The starting design is a 117-residue nanobody aimed at a bacterial Mrr-like N-terminal domain-containing restriction protein.

Target: MNSKPNRITESKIGIAALRIMASRPSGEATVHRIKKEMPNYVNLTSEDREQSETRPNEEMWEQQVRNLKSHAATEGNIFCEGFADTPRKGVYKITTAGRSHLRGMGY

Starting nanobody: QVQLVESGGGLVQAGDSLRLSCAASGRTFSINVMGWFRQAPGKERERVASIDLREGLTDYADSVKGRFTISRDNAKRTLYLQMNTLKPEDTAVYYCAAWAGLGRIYWGQGTQVTVSS

A model of the two together, with the target as the first chain:
Amino acid sequence: MNSKPNRITESKIGIAALRIMASRPSGEATVHRIKKEMPNYVNLTSEDREQSETRPNEEMWEQQVRNLKSHAATEGNIFCEGFADTPRKGVYKITTAGRSHLRGMGY
Amino acid sequence: QVQLVESGGGLVQAGDSLRLSCAASGRTFSINVMGWFRQAPGKERERVASIDLREGLTDYADSVKGRFTISRDNAKRTLYLQMNTLKPEDTAVYYCAAWAGLGRIYWGQGTQVTVSS
Repeated sequence: MNSKPNRITESKIGIAALRIMASRPSGEATVHRIKKEMPNYVNLTSEDREQSETRPNEEMWEQQVRNLKSHAATEGNIFCEGFADTPRKGVYKITTAGRSHLRGMGY
Repeated sequence: QVQLVESGGGLVQAGDSLRLSCAASGRTFSINVMGWFRQAPGKERERVASIDLREGLTDYADSVKGRFTISRDNAKRTLYLQMNTLKPEDTAVYYCAAWAGLGRIYWGQGTQVTVSS
């Protein structure tokens, strides 16, 4: 079901999340920080800012940030491809493969 | 255009060690990172360890830190995984992976590691 053609893709959310992680000296970023910084890395549309399907106090793009982890079995997902890990609850950490991938994209 | 062939798997007892090897052949000049994943029956594939081929930096999953060591032999284009103090929960098919530019990942066929109590 395709509801909104102007929504940011999970792939773009994933790349931005890796960039946020890489900006941290440790390579780690909390999910909270990733959400806070995300608007600085991507263009969010009015469709992206509609109410989350699963939480009344979130926007759809925030749901997509949470979905990065819940979709970790999906080909192309940053966790599936080995670009990031979850070292503990609520924390994402970029791997050496993730850093190499960003470098290849020009970041 | 890159082939990866794993070897060194087998049946061992808890506490034993094994060393896995992954031979890379073909057009390997584009490979920037190599590593190991594993998949146990009924579970999702998970990253075990990886190494940046340019800088030598390594990463490990928390579940294997201190027990497993990833390394490489540049002359032979071979990746190793030294697995010490094996546990039954390490039982899985282990896959070699190579990350090339533009997001391409090459996979080996896998080698079975079985750790009995």

Residues are numbered sequentially along each chain, not by an antibody scheme. All structures and binding effects described here are computed predictions, not laboratory measurements.

The nanobody's CDR2 gathers around target T96: S50 and D59 hydrogen-bond to it and D52 rests against it, while R54 lies near the like-charged target R103. V33 in CDR1 touches target A97. In CDR3, W99 hydrogen-bonds to the backbone of target E81 and leans on F83 and A97, and I105 meets the same E81. From the framework, R47 forms a salt bridge with target D85, F37 touches target G82, and E44 touches target A73.

Every swap is made in the nanobody. Each variant is built on and compared with the reference, the best design so far, which is initially this one.

## Variant 1

True or false: R54->H/L57->K would be predicted to outperform the reference.

False, it is predicted to bind far worse and is discarded. Removing R54 might relieve repulsion from target R103, but K57 puts a fresh positive charge where leucine grazed target T96. The variant has no reliable pose, and either swap could be responsible.

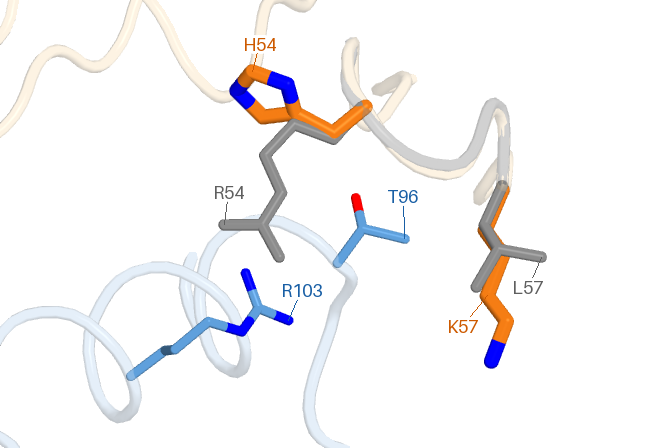
Overlay of R54->H/L57->K near target T96 and R103, with old side chains gray, new ones orange and target residues blue. These views use one predicted model apiece and draw its polar contacts as dashes; some don't hold up in repeat predictions, and the text doesn't count them.

## Variant 2

Do the predictions advise avoiding D52->S/G103->L?

Yes, expected binding drops sharply. Serine removes the charge from a residue resting on target T96, while leucine adds bulk to a CDR3 glycine that only brushed target H101. Losing the acid or stiffening the loop could each hurt, but no dependable complex emerges to distinguish them.

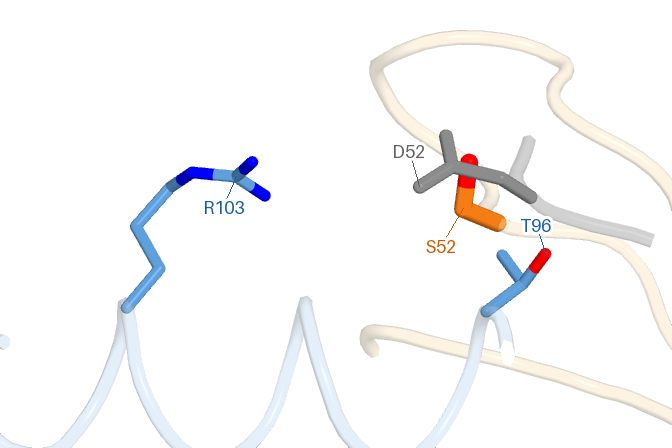
D52->S beside target T96 and R103.

## Variant 3

Is I51->R/L57->I predicted to be harmful or helpful?

Helpful, apparently, and it becomes the reference. Both CDR2 positions skim target T96 before and after, so their contacts do not explain the gain. An indirect effect on loop shape is possible, though neither swap can be credited alone.

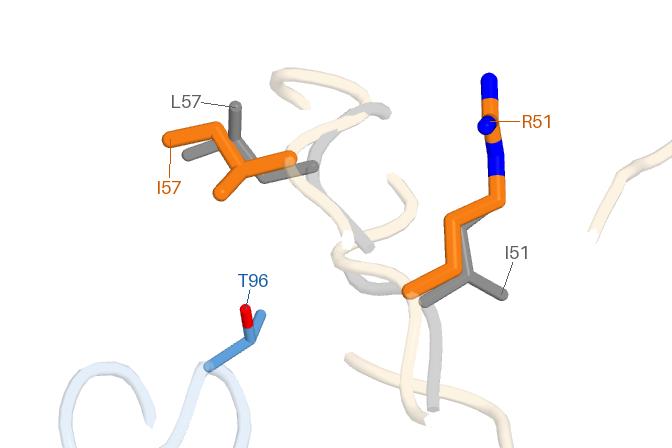
I51->R/L57->I with target T96.

## Variant 4

Is it true that R51->P/G103->S would leave predicted binding unaffected?

No, it would fall steeply, with no convincing pose. The old residues made only glancing contact, R51 with target T96 and G103 with target H101, so backbone effects are a reasonable suspicion. Proline restricts the chain and removes an amide hydrogen, and serine cannot adopt all of glycine's conformations.

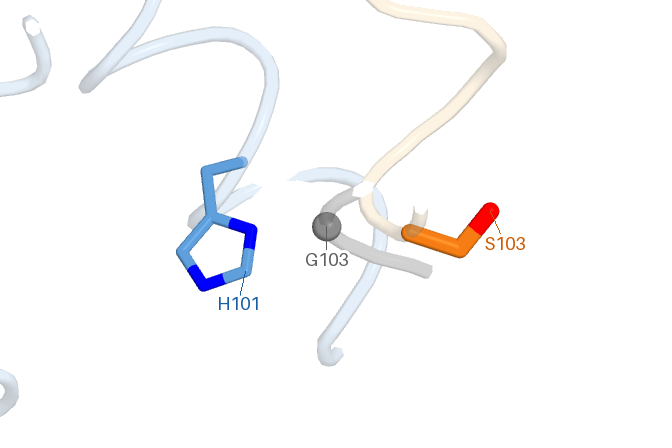
Overlay of G103->S near target H101.

## Variant 5

How does D59->L/W99->F affect modelled binding?

It impairs it, and the nanobody docks differently. D59 had hydrogen-bonded to both the side chain and backbone of target T96, and W99 to the backbone of target E81. Neither new side chain can make such bonds. L59 instead lies against target M105 and Y107, and F99 against target G104, suggesting that the original site has lost its hold.

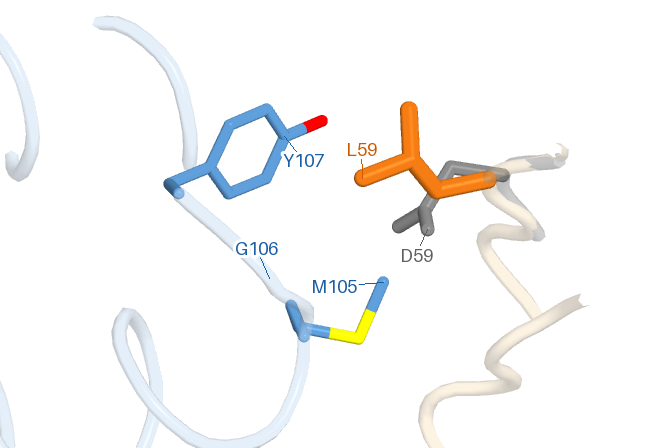
Overlay of D59->L with target M105, G106 and Y107.

## Variant 6

Is the V33->N variant predicted to be the better binder?

No, it is predicted to be much worse. In the reference, V33 nestles against target T96 and A97, whose methyl groups suit a small hydrophobic partner. Asparagine yields no trustworthy pose, plausibly because its amide would give up water without finding good hydrogen bonds.

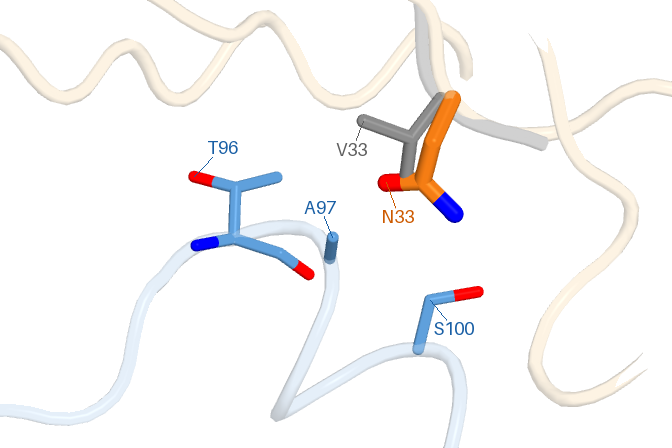
Overlay of V33->N beside target T96, A97 and S100.

## Variant 7

True or false: D59->Y/I105->V would beat the reference in predicted binding.

False, it would trail far behind, without a settled pose. Tyrosine removes a negative charge near target D85, but replaces the compact group bonded to target T96 with a large ring. Valine shortens the side chain touching target E81. This pair cannot apportion the damage.

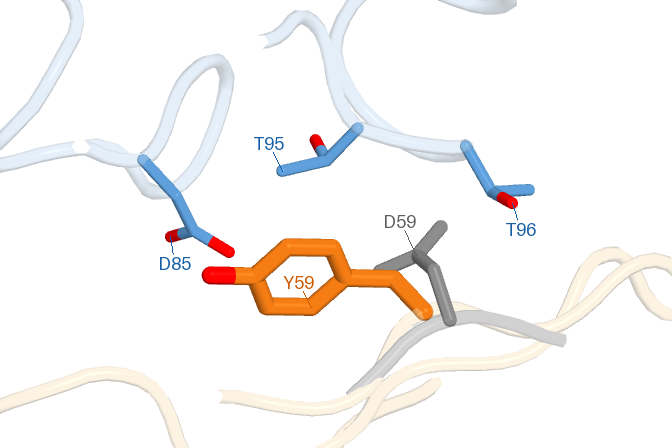
Overlay of D59->Y near target D85, T95 and T96.

## Variant 8

Should R54->F/I105->F be avoided, going by the model?

Yes, computed binding falls a long way and no clear placement is found. One ring replaces the arginine near target R103, and the other replaces the isoleucine against target E81. Again, removing the like-charge pairing is not enough to give a gain, although crowding at position 105 could mask a benefit.

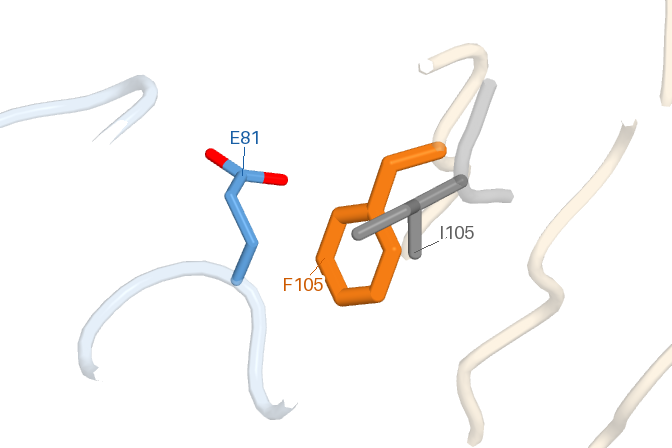
I105->F next to target E81.

## Variant 9

Is I57->H/D59->Q expected to harm or help?

It appears to harm greatly, leaving the pose uncertain. Histidine replaces a marginal contact with target T96. Glutamine can still hydrogen-bond, but it is longer than D59 and uncharged, so it may fit that threonine poorly. The two effects cannot be separated.

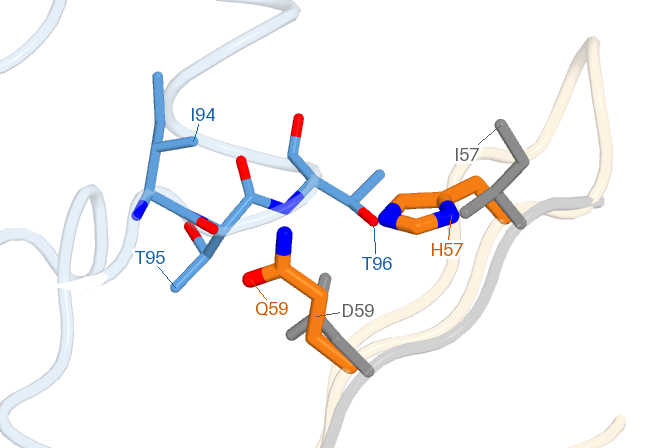
Overlay of I57->H/D59->Q near target I94, T95 and T96.

## Variant 10

Would V33->T leave modelled binding as it is?

No, it would drop heavily, and the model cannot place the nanobody with confidence. Threonine has nearly valine's shape, with a hydroxyl in place of one methyl. Taken with the asparagine result, this suggests that the spot against target T96 and A97 needs a nonpolar surface as well as a suitable size.

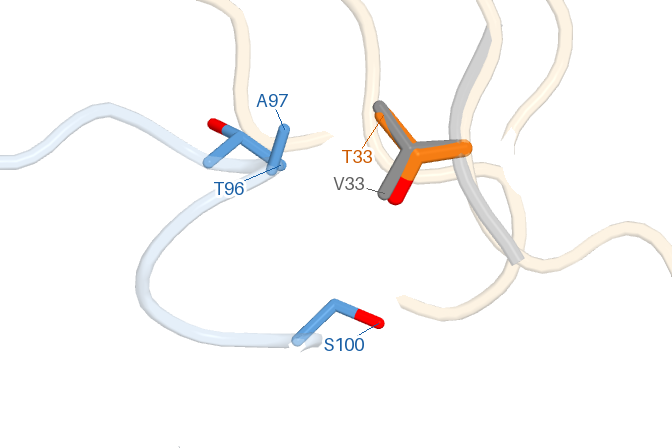
Overlay of V33->T beside target T96, A97 and S100.

## Variant 11

What is the predicted binding outcome of S50->M/R104->K?

Binding is expected to improve, and this becomes the reference. S50, though hydrogen-bonded in the starting design, has no consistent target contact in the outgoing reference. The long, flexible M50 reaches across target T95, T96 and A97. Position 104 makes no lasting contact with either side chain, so methionine is the likelier contributor, though it is not tested alone.

Elsewhere, nanobody E55 gains a salt bridge with target R103. Framework F37 and R47 leave target G82, and E44 leaves target A73.

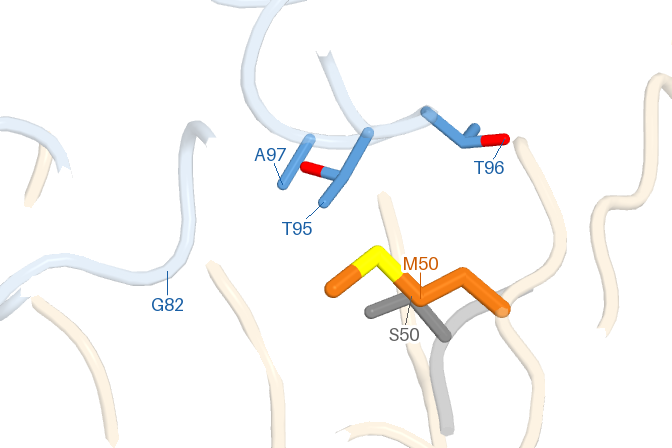
S50->M with target G82, T95, T96 and A97.

## Variant 12

Does I57->L/W99->R give the better binder in the model?

No, it is predicted to be far weaker and has no reliable pose. Position 57 merely regains its original leucine, which grazed target T96. The stronger suspect is the loss of W99: arginine can donate hydrogen bonds, but lacks the broad aromatic face that covered target F83 and A97.

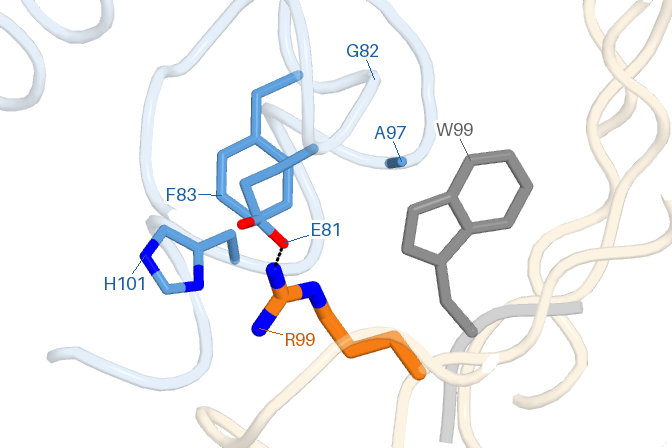
W99->R among target E81, G82, F83, A97 and H101.

## Variant 13

True or false: D59->E/I105->N would be expected to outdo the reference.

False, it is expected to do far worse. Yet E59 keeps both hydrogen bonds to target T96, N105 turns a faint contact with target E81 into a hydrogen bond, and nanobody R45 gains one to the backbone of target F79. Against that, nanobody R47 approaches the like-charged target K93, and the bridge from nanobody E55 to target R103 is lost. The longer acid may shift the interface, but the contacts do not fully explain so large a decline.

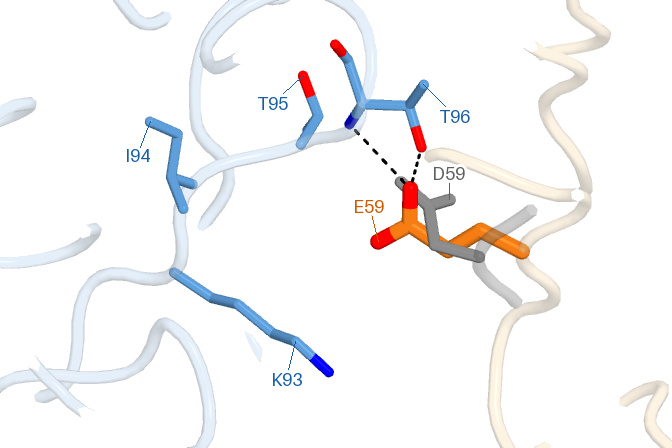
D59->E with target K93, I94, T95 and T96.

## Variant 14

Is D59->Y a swap the predictions would steer clear of?

Yes, modelled binding collapses and no credible pose remains. Here tyrosine is tested alone, so the change at position 59 is enough to account for the loss. Its ring probably cannot fit where aspartate engages both the hydroxyl and backbone of target T96.

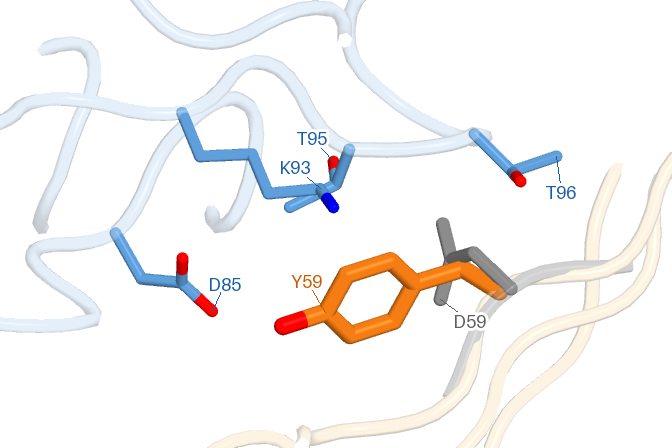
Overlay of D59->Y near target D85, K93, T95 and T96.

## Variant 15

Does I105->L help or harm computed binding?

It helps, apparently, and is carried forward as the reference. I105 had come to touch target E81 only lightly, whereas L105 sits firmly against it. Leucine branches farther from the backbone, which may bring its methyls onto the nonpolar stem of the glutamate. The gain comes despite nanobody R45 losing a hydrogen bond to the backbone of target C80.

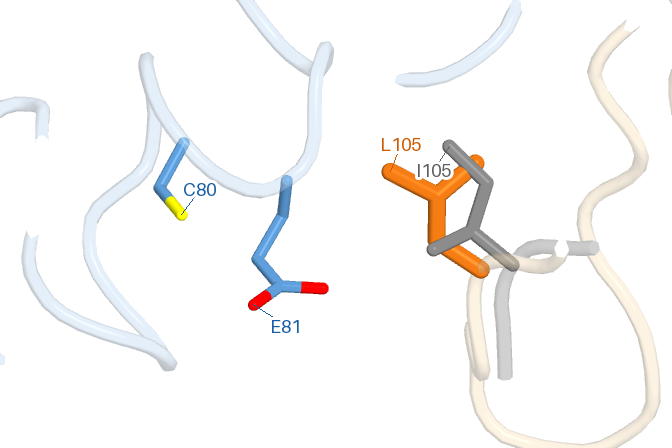
I105->L beside target C80 and E81.

## Variant 16

Is it true that L105->E would make no difference to predicted binding?

No, it would decline sharply, with no well-defined pose. A hydrophobic contact with target E81 is replaced by a second negative charge. Repulsion and lost packing are both plausible causes.

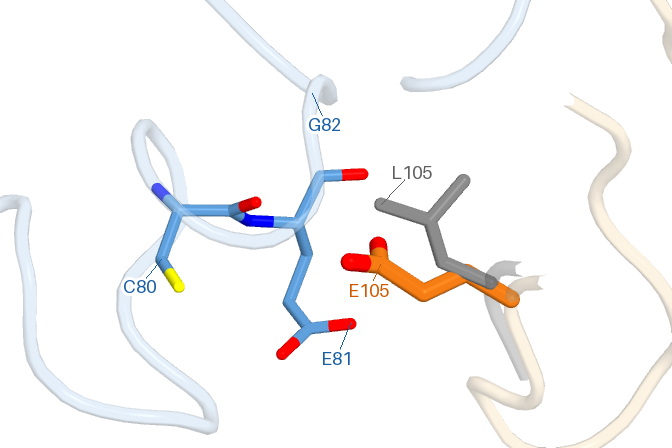
Overlay of L105->E near target C80, E81 and G82.

## Variant 17

How would you characterise the modelled effect of D52->Y/I57->D?

Predicted binding is impaired, and the nanobody moves to another pose. In the reference, D52 forms a salt bridge with target R103, which tyrosine cannot replace, and I57 skims target T96. Now Y52 contacts target S11, K12 and M105, while D57 hydrogen-bonds to target T9 and touches K12. These new contacts apparently do not compensate for the old arrangement.

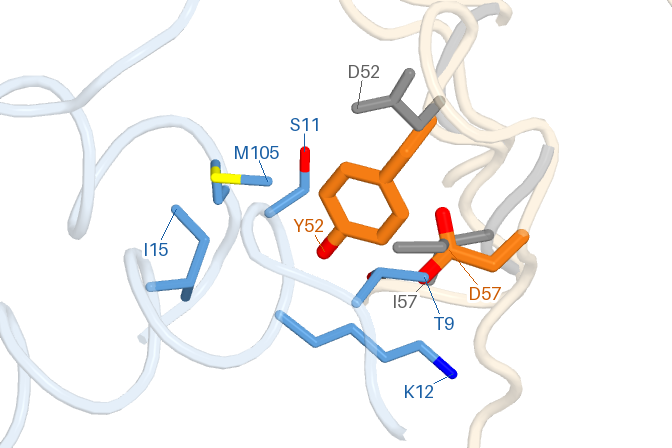
Overlay of D52->Y/I57->D with target T9, S11, K12, I15 and M105.

## Variant 18

Is D52->L/L105->F predicted to bind better than the reference?

No, far worse, and its placement is unresolved. Leucine cannot pair with target R103 as D52 does, and phenylalanine may be too bulky against target E81. Every variant replacing D52 has lost ground, but each carries a second swap, so the case for aspartate is suggestive only.

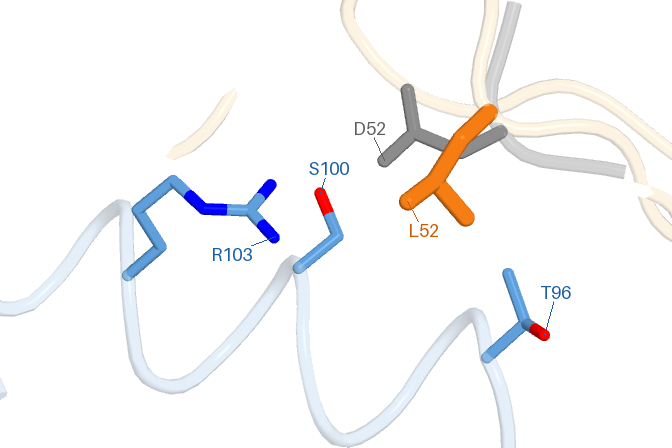
D52->L near target T96, S100 and R103.

## Variant 19

True or false: R51->L/L102->E would surpass the reference in computed binding.

False, the two roughly tie, so the reference stays. L51 grazes target T96 just as arginine did, and E102 gives up only a slight contact with target H101. The bridge from nanobody E55 to target R103 also disappears, suggesting that it is dispensable.

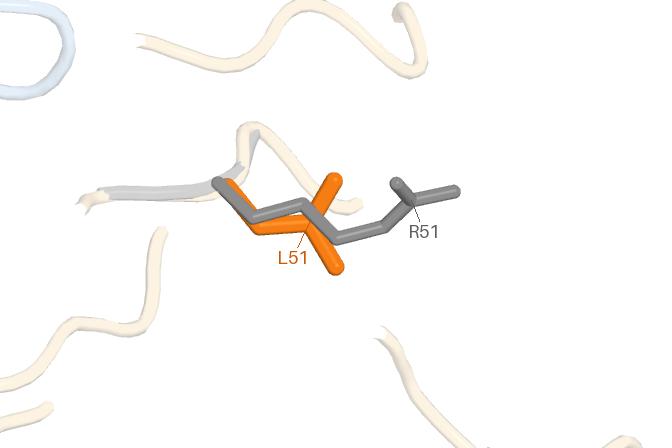
Close-up of R51->L, with no target residue near enough to be drawn.

## What the target favors

The best design overall is variant 15, carrying S50->M/I51->R/L57->I/R104->K/I105->L. It is predicted to bind far better than the starting design, with a confidently modelled interface.

Final nanobody: QVQLVESGGGLVQAGDSLRLSCAASGRTFSINVMGWFRQAPGKERERVAMRDLREGITDYADSVKGRFTISRDNAKRTLYLQMNTLKPEDTAVYYCAAWAGLGKLYWGQGTQVTVSS

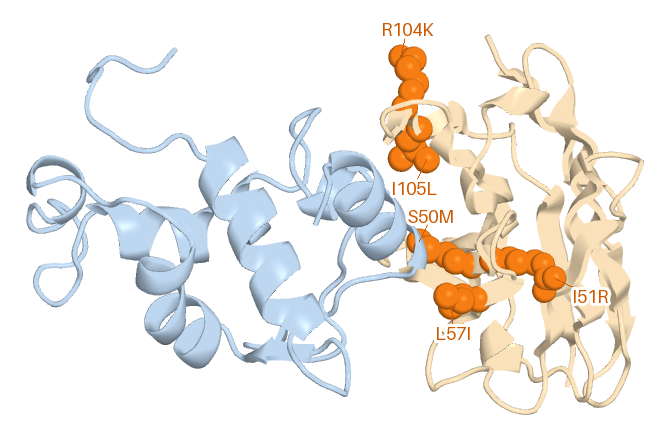
The final complex, with the target pale blue, the nanobody pale orange and side chains that differ from the start as orange spheres.

The predictions favor a nanobody centered on target T95, T96 and A97. That patch suits a small nonpolar valine at nanobody position 33, a reaching methionine at 50, and an aspartate at 59 that hydrogen-bonds to the threonine at 96 through both side chain and backbone. Beside it, target E81, G82 and F83 suit tryptophan at nanobody position 99, combining a broad ring with a hydrogen-bond donor, and leucine at 105.

Complementary charges surround this core: nanobody D52 and E55 pair with target R103, nanobody R47 with target D85, and nanobody E44 with target K69. Of these, E55's bridge appears optional, and the two framework residues were never swapped. Peripheral positions 51 and 102 tolerate some change.

The predictions argue most directly against polar residues at nanobody position 33, tyrosine at 59 and an acid at 105. Paired swaps also caution against other replacements of D59, losing D52 or W99, changing G103, proline at 51 and a ring at 105. Close nonpolar fit around the existing polar anchors appears to serve this target better than simply adding hydrogen bonds.